# Nanobody mutations against a Leptospira DUF4325 domain-containing protein

Target, a DUF4325 domain-containing protein from Leptospira (possibly a single domain of it): MVLKLLDYVSNGSSAMEGNEIFEILLNLLETNENISISFKGLGAVSSSFVNSAFIRLLDKYSFNEIQKRIKFIDTLKIHNNLIKQRFQFETSTRLTNTKV

Starting nanobody, numbered sequentially along the chain: QVQLVESGGGLVQPGGSLRLSCAASGFLLSDNNTYWVRQAPGKGPEWLSHMNADGSTIKYTDSVKGRFTISRDNAKNTLYLQMNSLKPDDTAVYYCVAFYFDYTVRLYWGQGTQVTVSS

The two are predicted to dock like this:
Amino acid sequence: MVLKLLDYVSNGSSAMEGNEIFEILLNLLETNENISISFKGLGAVSSSFVNSAFIRLLDKYSFNEIQKRIKFIDTLKIHNNLIKQRFQFETSTRLTNTKV
Amino acid sequence: QVQLVESGGGLVQPGGSLRLSCAASGFLLSDNNTYWVRQAPGKGPEWLSHMNADGSTIKYTDSVKGRFTISRDNAKNTLYLQMNSLKPDDTAVYYCVAFYFDYTVRLYWGQGTQVTVSS
């Protein structure tokens, strides 16, 4: 299953657009084993978009589930850097702060 | 290809010390968050320490704080865990873990090294 972000957002600049993507992803993950998220045609996106759309998935799914079920495709280096920065910060914070 | 290889485990007396090493290949430790994790028999994984990519943030869990020290040698692309004042409760398999991104967000795990603290 491929989710083309430009089918739903103008430019990935806001938390509002991110919230819309998040709700779509929740529905798709209920019916699909794997989702590929396509950044084709997007320029720079905001951290608030990435947080609202993708980081928020950590509230519902384990990191292992996201690793197995979600791919980010058709990305520019700026997309990859932002996705990496946001996920590794949140993953480190959540894993070490949960203190088992 | 990405690889993490731990070494330096073994059998040690209570109160002893060990230094674990983790050699990374296929990526730079200085570009990624890295972690030491242990798993004792019958227990879930315990996340002991992490260091962020630029080395500016270092964290420890309370059970090892003051006894264990994470460090990194960027020239050798190697992560270390200095373990002092070892206790029988420190007996576990110790893993080096790194964040990695290649189309997926990923935590990459080494094979682990056994540490046994016993009199």

All structures and effects on binding described here come from computational prediction, and none was measured.

## Trial 1: V105T

V105T, in the binder's CDR3, comes out far behind the starting design, the initial reference, in the prediction. V105 rests against the target's F63 and F87, and the mutant cannot be placed reliably on the target. Threonine has nearly the shape of valine but replaces a methyl group with a hydroxyl. The likely cost is burying that polar group against aromatic rings that offer it no good hydrogen-bond partner.

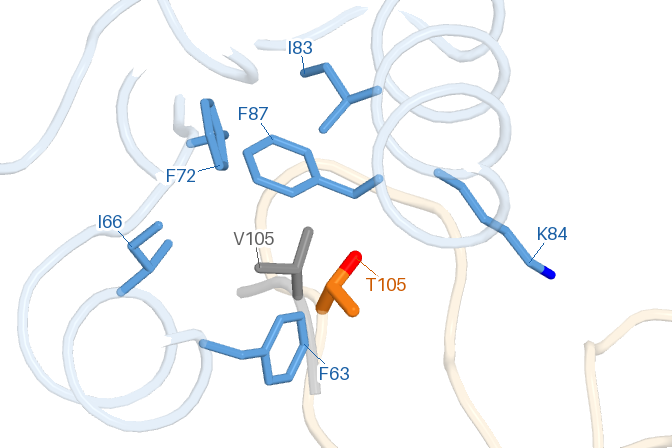
V105T overlaid on the reference pose near target F63, F72 and F87, with the old side chain gray, the new one orange and target residues blue. Only one of the repeated predictions is pictured each time, with dashes for its possible hydrogen bonds; the text goes by what most predictions agree on, which may be fewer bonds.

## Trial 2: R106D

Predicted binding is reduced by R106D in CDR3. The arginine lies against target Q67. Aspartate keeps that contact and adds a hydrogen bond to Q67, while binder K59 gains a contact with target V100. These gains do not explain the loss. A negative charge may be unwelcome here, or costly to strip of water. The reference keeps R106.

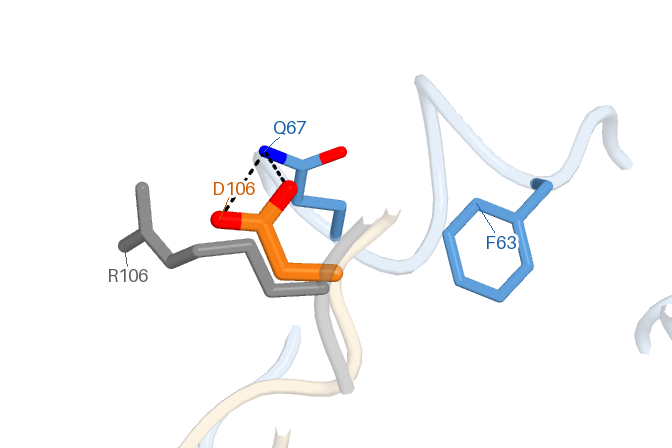
R106D beside target F63 and Q67.

## Trial 3: F101K

F101K, also in CDR3, is predicted to destabilize the complex severely. In the reference, the ring of F101 sits among target F72, N80, I83 and K84, between a strand and a helix. With lysine, no dependable bound arrangement emerges. The mutation probably gives up nonpolar packing on F72 and I83 while bringing a positive charge close to the target's own K84.

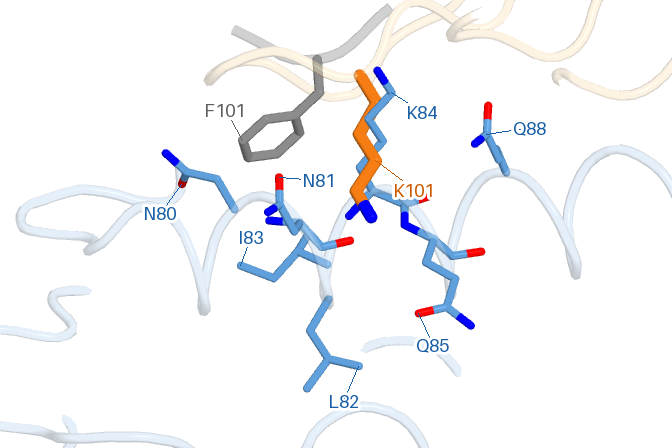
F101K superimposed on the reference pose, with target N80, I83, K84 and Q88.

## Trial 4: F99H

With F99H in CDR3, the modelled interaction gets much weaker. F99 contacts target F63, K84, F87 and Q88, and the position of the histidine variant on the target is uncertain. Histidine is still aromatic, but its ring is smaller and more polar. A site lined by F63 and F87 appears to need a larger, fully nonpolar ring.

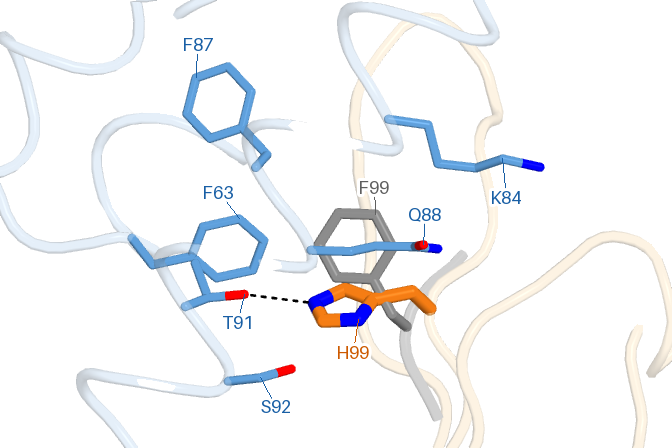
F99H among target F63, K84, F87 and Q88.

## Trial 5: L107V

L107V, further along CDR3, falls far behind the reference in the prediction. The leucine side chain touches target F63, and its backbone forms a hydrogen bond with target Q67. The valine variant yields no trustworthy binding mode. Valine is also hydrophobic, but it is shorter and branches next to the backbone, so it may fail to reach F63 or may disturb the backbone geometry that serves Q67.

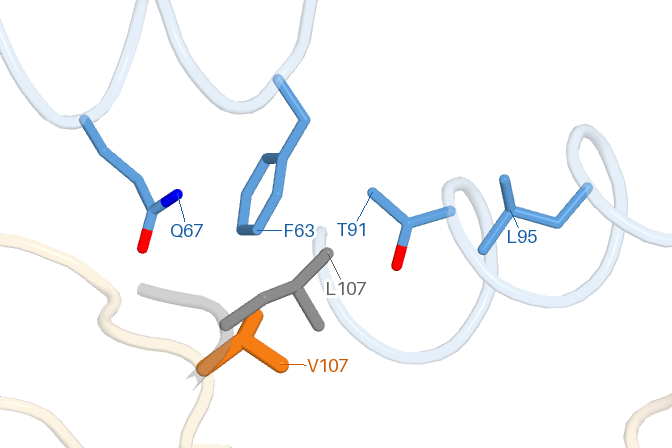
L107V near target F63, Q67, T91 and L95.

## Trial 6: H50W

H50W, in CDR2, is predicted to stabilize the complex. H50 touches only target S92. Tryptophan keeps that contact, extends to T96 and V100, and forms hydrogen bonds with T96 and T98, where the target's helix gives way to a loop. The indole offers both a broad packing surface and an NH donor, which plausibly suits this threonine-rich stretch. The H50W design becomes the reference.

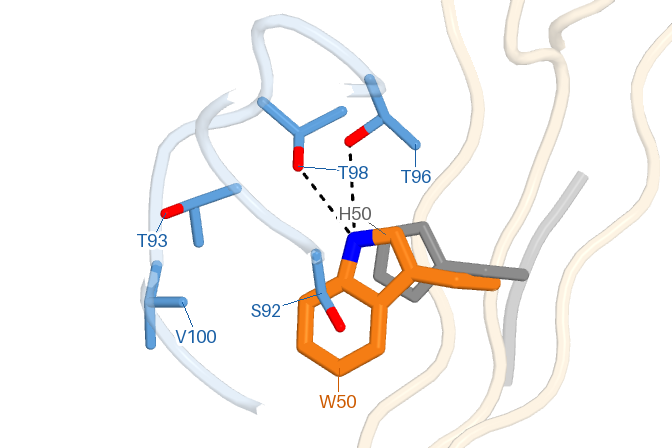
H50W with target S92, T96, T98 and V100.

## Trial 7: N33H

Predicted binding is essentially unchanged by N33H in CDR1. N33 lies against target Q88, bonds to it through the binder's backbone, and forms a hydrogen bond with target S92. Histidine preserves these interactions and adds a hydrogen bond to the backbone of Q88, without a clear benefit. Both side chains can donate and accept hydrogen bonds, which may make them interchangeable here. The reference retains N33.

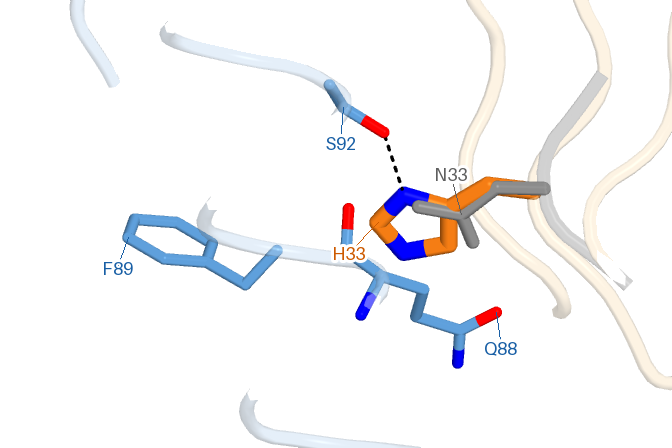
N33H next to target Q88, F89 and S92.

## Trial 8: T104V

The modelled interaction gets stronger with T104V in CDR3. T104 contacts target K71 and makes no hydrogen bond across the interface. Valine maintains the K71 contact and also reaches Q67. Although both target residues have polar tips, their side chains have nonpolar stems, and a methyl group probably fits against these better than a hydroxyl does. The mutation is carried forward, making H50W/T104V the reference.

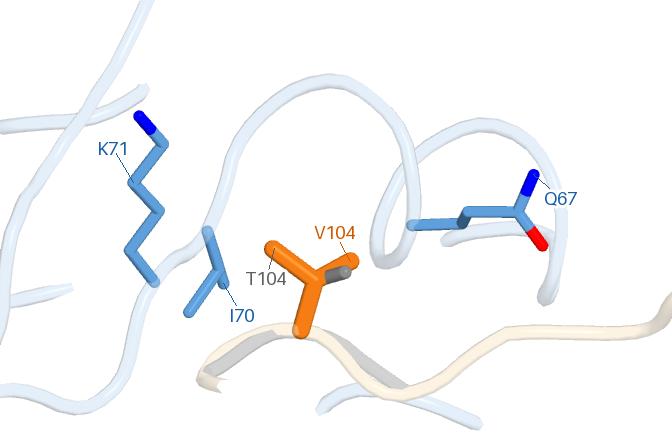
T104V alongside target Q67, I70 and K71.

## Trial 9: N33H

N33H, now tested on H50W/T104V, again comes out about level in the prediction. Contact with target Q88, the bond to it from the binder's backbone and the hydrogen bond to S92 all persist. This time the bond to the Q88 backbone is present with asparagine and absent with histidine, the reverse of trial 7. That bond therefore seems a poor guide to the outcome. N33 stays.

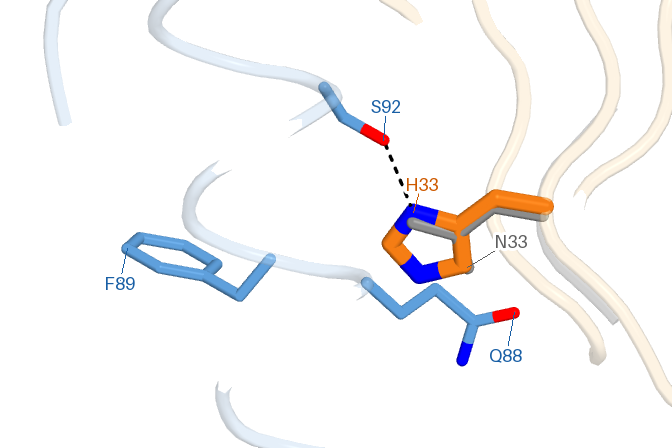
N33H in the H50W/T104V background, with target Q88, F89 and S92.

## Trial 10: R106P

Predicted binding is sharply reduced by R106P. The reference arginine contacts target Q67, whereas the proline variant has no well-defined placement on the target. Proline removes the backbone NH and restricts the conformation of the chain. Because position 106 lies between binder V105 and L107, which both touch target F63, a distortion here could displace its neighbours as well.

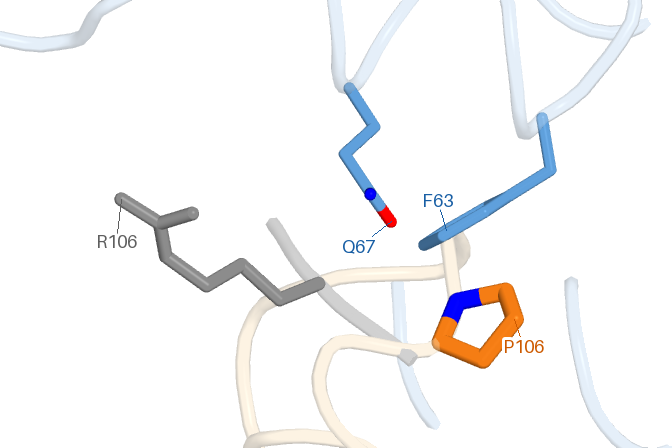
R106P mapped onto the reference pose beside target F63 and Q67.

## Trial 11: V105L

V105L comes out behind the reference in the prediction. Leucine retains the contacts of valine with target F63 and F87 and also reaches F72, so the contacts alone do not account for the result. The larger side chain may crowd the site or shift the loop. Together with the heavier predicted loss for V105T, this suggests that the position needs a side chain that is both nonpolar and compact. V105 is kept.

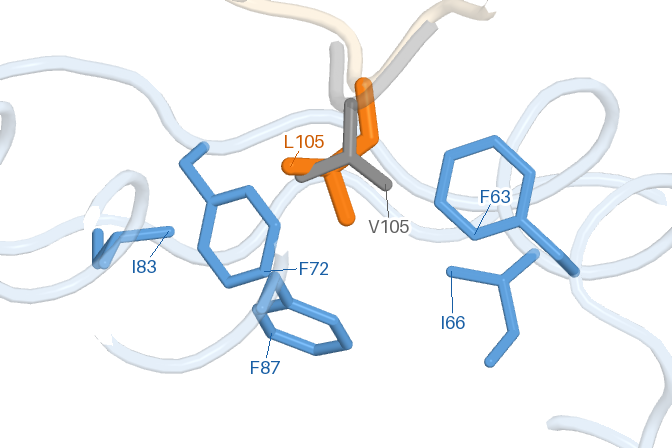
V105L among target F63, I66, F72, I83 and F87.

## Trial 12: F99L

F99L is predicted to destabilize the complex greatly. The phenylalanine spans target F63, K84, F87 and Q88, and with leucine the way the two proteins meet becomes unclear. Leucine preserves hydrophobic character but lacks the flat ring and some of the reach. Since the polar ring of histidine also fares badly, the site appears to require aromatic shape and a nonpolar surface together.

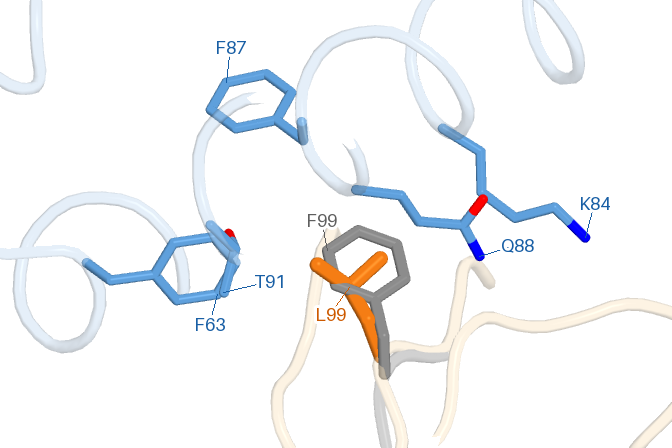
F99L with target F63, K84, F87, Q88 and T91.

## Trial 13: R106T

R106T leaves predicted binding about the same. Threonine lies against target Q67, as arginine does, so neither the length nor the positive charge of arginine seems necessary. This fits the reading that the earlier losses at this position stem from what was introduced: a negative charge with aspartate and a constrained backbone with proline. With no clear gain, the reference keeps R106.

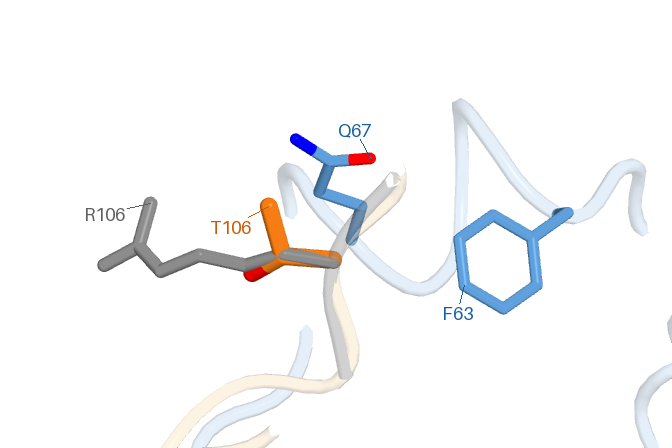
R106T near target F63 and Q67.

## Trial 14: W50F

The modelled interaction gets weaker with W50F in CDR2. Phenylalanine still contacts target S92 and T96, but the hydrogen bonds that tryptophan makes to T96 and T98 are gone. Phenylalanine has no side-chain donor, and the original histidine has one but does not reach these residues. The advantage of tryptophan thus probably lies in combining size with hydrogen bonding. W50 remains.

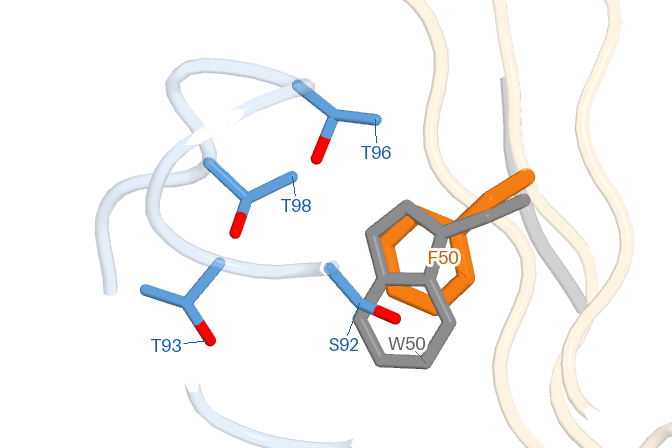
W50F facing target S92, T93, T96 and T98.

## Trial 15: Y35M

Y35M, in CDR1, ends up far behind in the prediction. Y35 both rests on target S92 and forms a hydrogen bond with it, and the methionine variant cannot be positioned with confidence. Methionine is flexible and has no hydroxyl, so it probably replaces neither the rigid ring nor the polar link. This trial does not separate the two contributions.

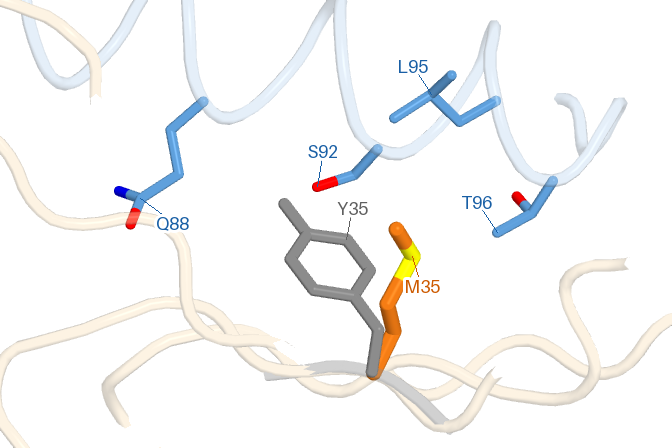
Y35M overlaid on the reference pose near target Q88, S92, L95 and T96.

## Trial 16: F99S

Predicted binding drops steeply with F99S in CDR3. The ring that contacts target F63, K84, F87 and Q88 is replaced by a small polar group, and the resulting complex is too uncertain to interpret in detail. Serine would be expected to leave much of that space empty. The result agrees with F99H and F99L in pointing to a need for a large nonpolar ring.

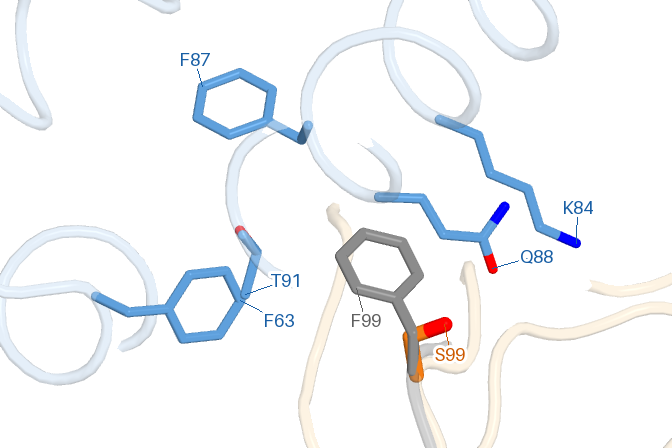
F99S surrounded by target F63, K84, F87, Q88 and T91.

## Trial 17: Y103G

Y103G, in CDR3, comes out ahead in the prediction. The only interface contact of Y103 is a hydrogen bond between its backbone and that of target F72, and glycine preserves it. The contacts therefore do not explain the gain. Glycine may let the loop turn more easily against the target's strand, while removing a bulky side chain that contributes little. The mutation is carried forward.

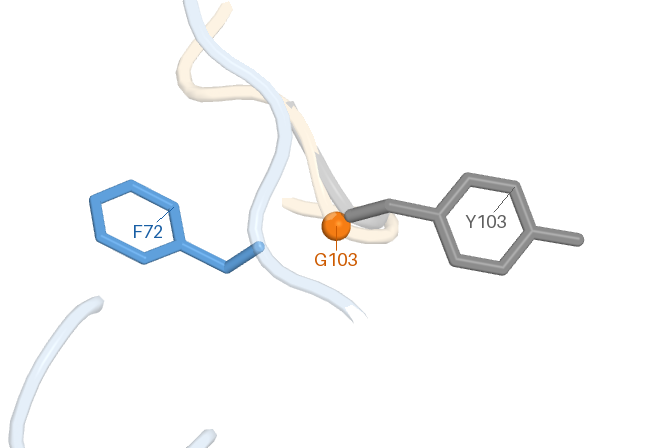
Y103G next to target F72.

## The H50W/Y103G/T104V design

The best design overall combines H50W/Y103G/T104V. Its predicted binding is greatly improved over the start, and its interface is modelled with confidence.

Final sequence: QVQLVESGGGLVQPGGSLRLSCAASGFLLSDNNTYWVRQAPGKGPEWLSWMNADGSTIKYTDSVKGRFTISRDNAKNTLYLQMNSLKPDDTAVYYCVAFYFDGVVRLYWGQGTQVTVSS

Some unmutated binder residues also change partners. K59 now touches target T98 and V100 and bonds to the backbone of K99, and W47 contacts T96 as well as L95. F99 no longer touches target K84, and the starting salt bridge between binder D62 and target K99 is absent.

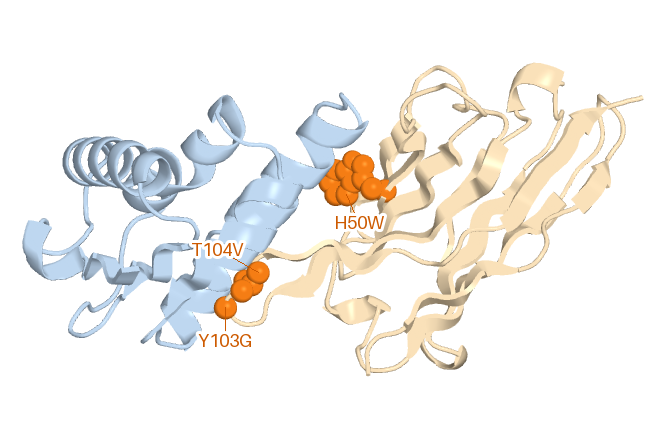
The final complex, with the target pale blue, the binder pale orange and the side chains that differ from the start shown as orange spheres.

## What the predictions favor for this target

The predictions favor a closely fitted, nonpolar CDR3 against the target surface formed by F63, F72, I83 and F87. On the binder, this means phenylalanine at 99 and 101, a compact valine at 105 and leucine at 107. Valine at 104 suits target Q67 and K71, and glycine suffices at 103, where the backbone pairs with that of target F72.

Around target S92, T96 and T98, the predictions favor aromatic side chains that also form hydrogen bonds, namely binder Y35 and W50. Binder position 33 accepts asparagine or histidine, and position 106 accepts arginine or threonine. The bonds from binder D31 and N32 to target K84 are present in both the starting and final models, but their importance is untested.

The changes to avoid, by these predictions, are polar or charged replacements at binder positions 99, 101 and 105, smaller side chains at 99 and 107, extra bulk at 105, aspartate or proline at 106, and loss of the hydrogen-bonding rings at 35 and 50. As R106D and V105L show, an added contact does not by itself improve predicted binding.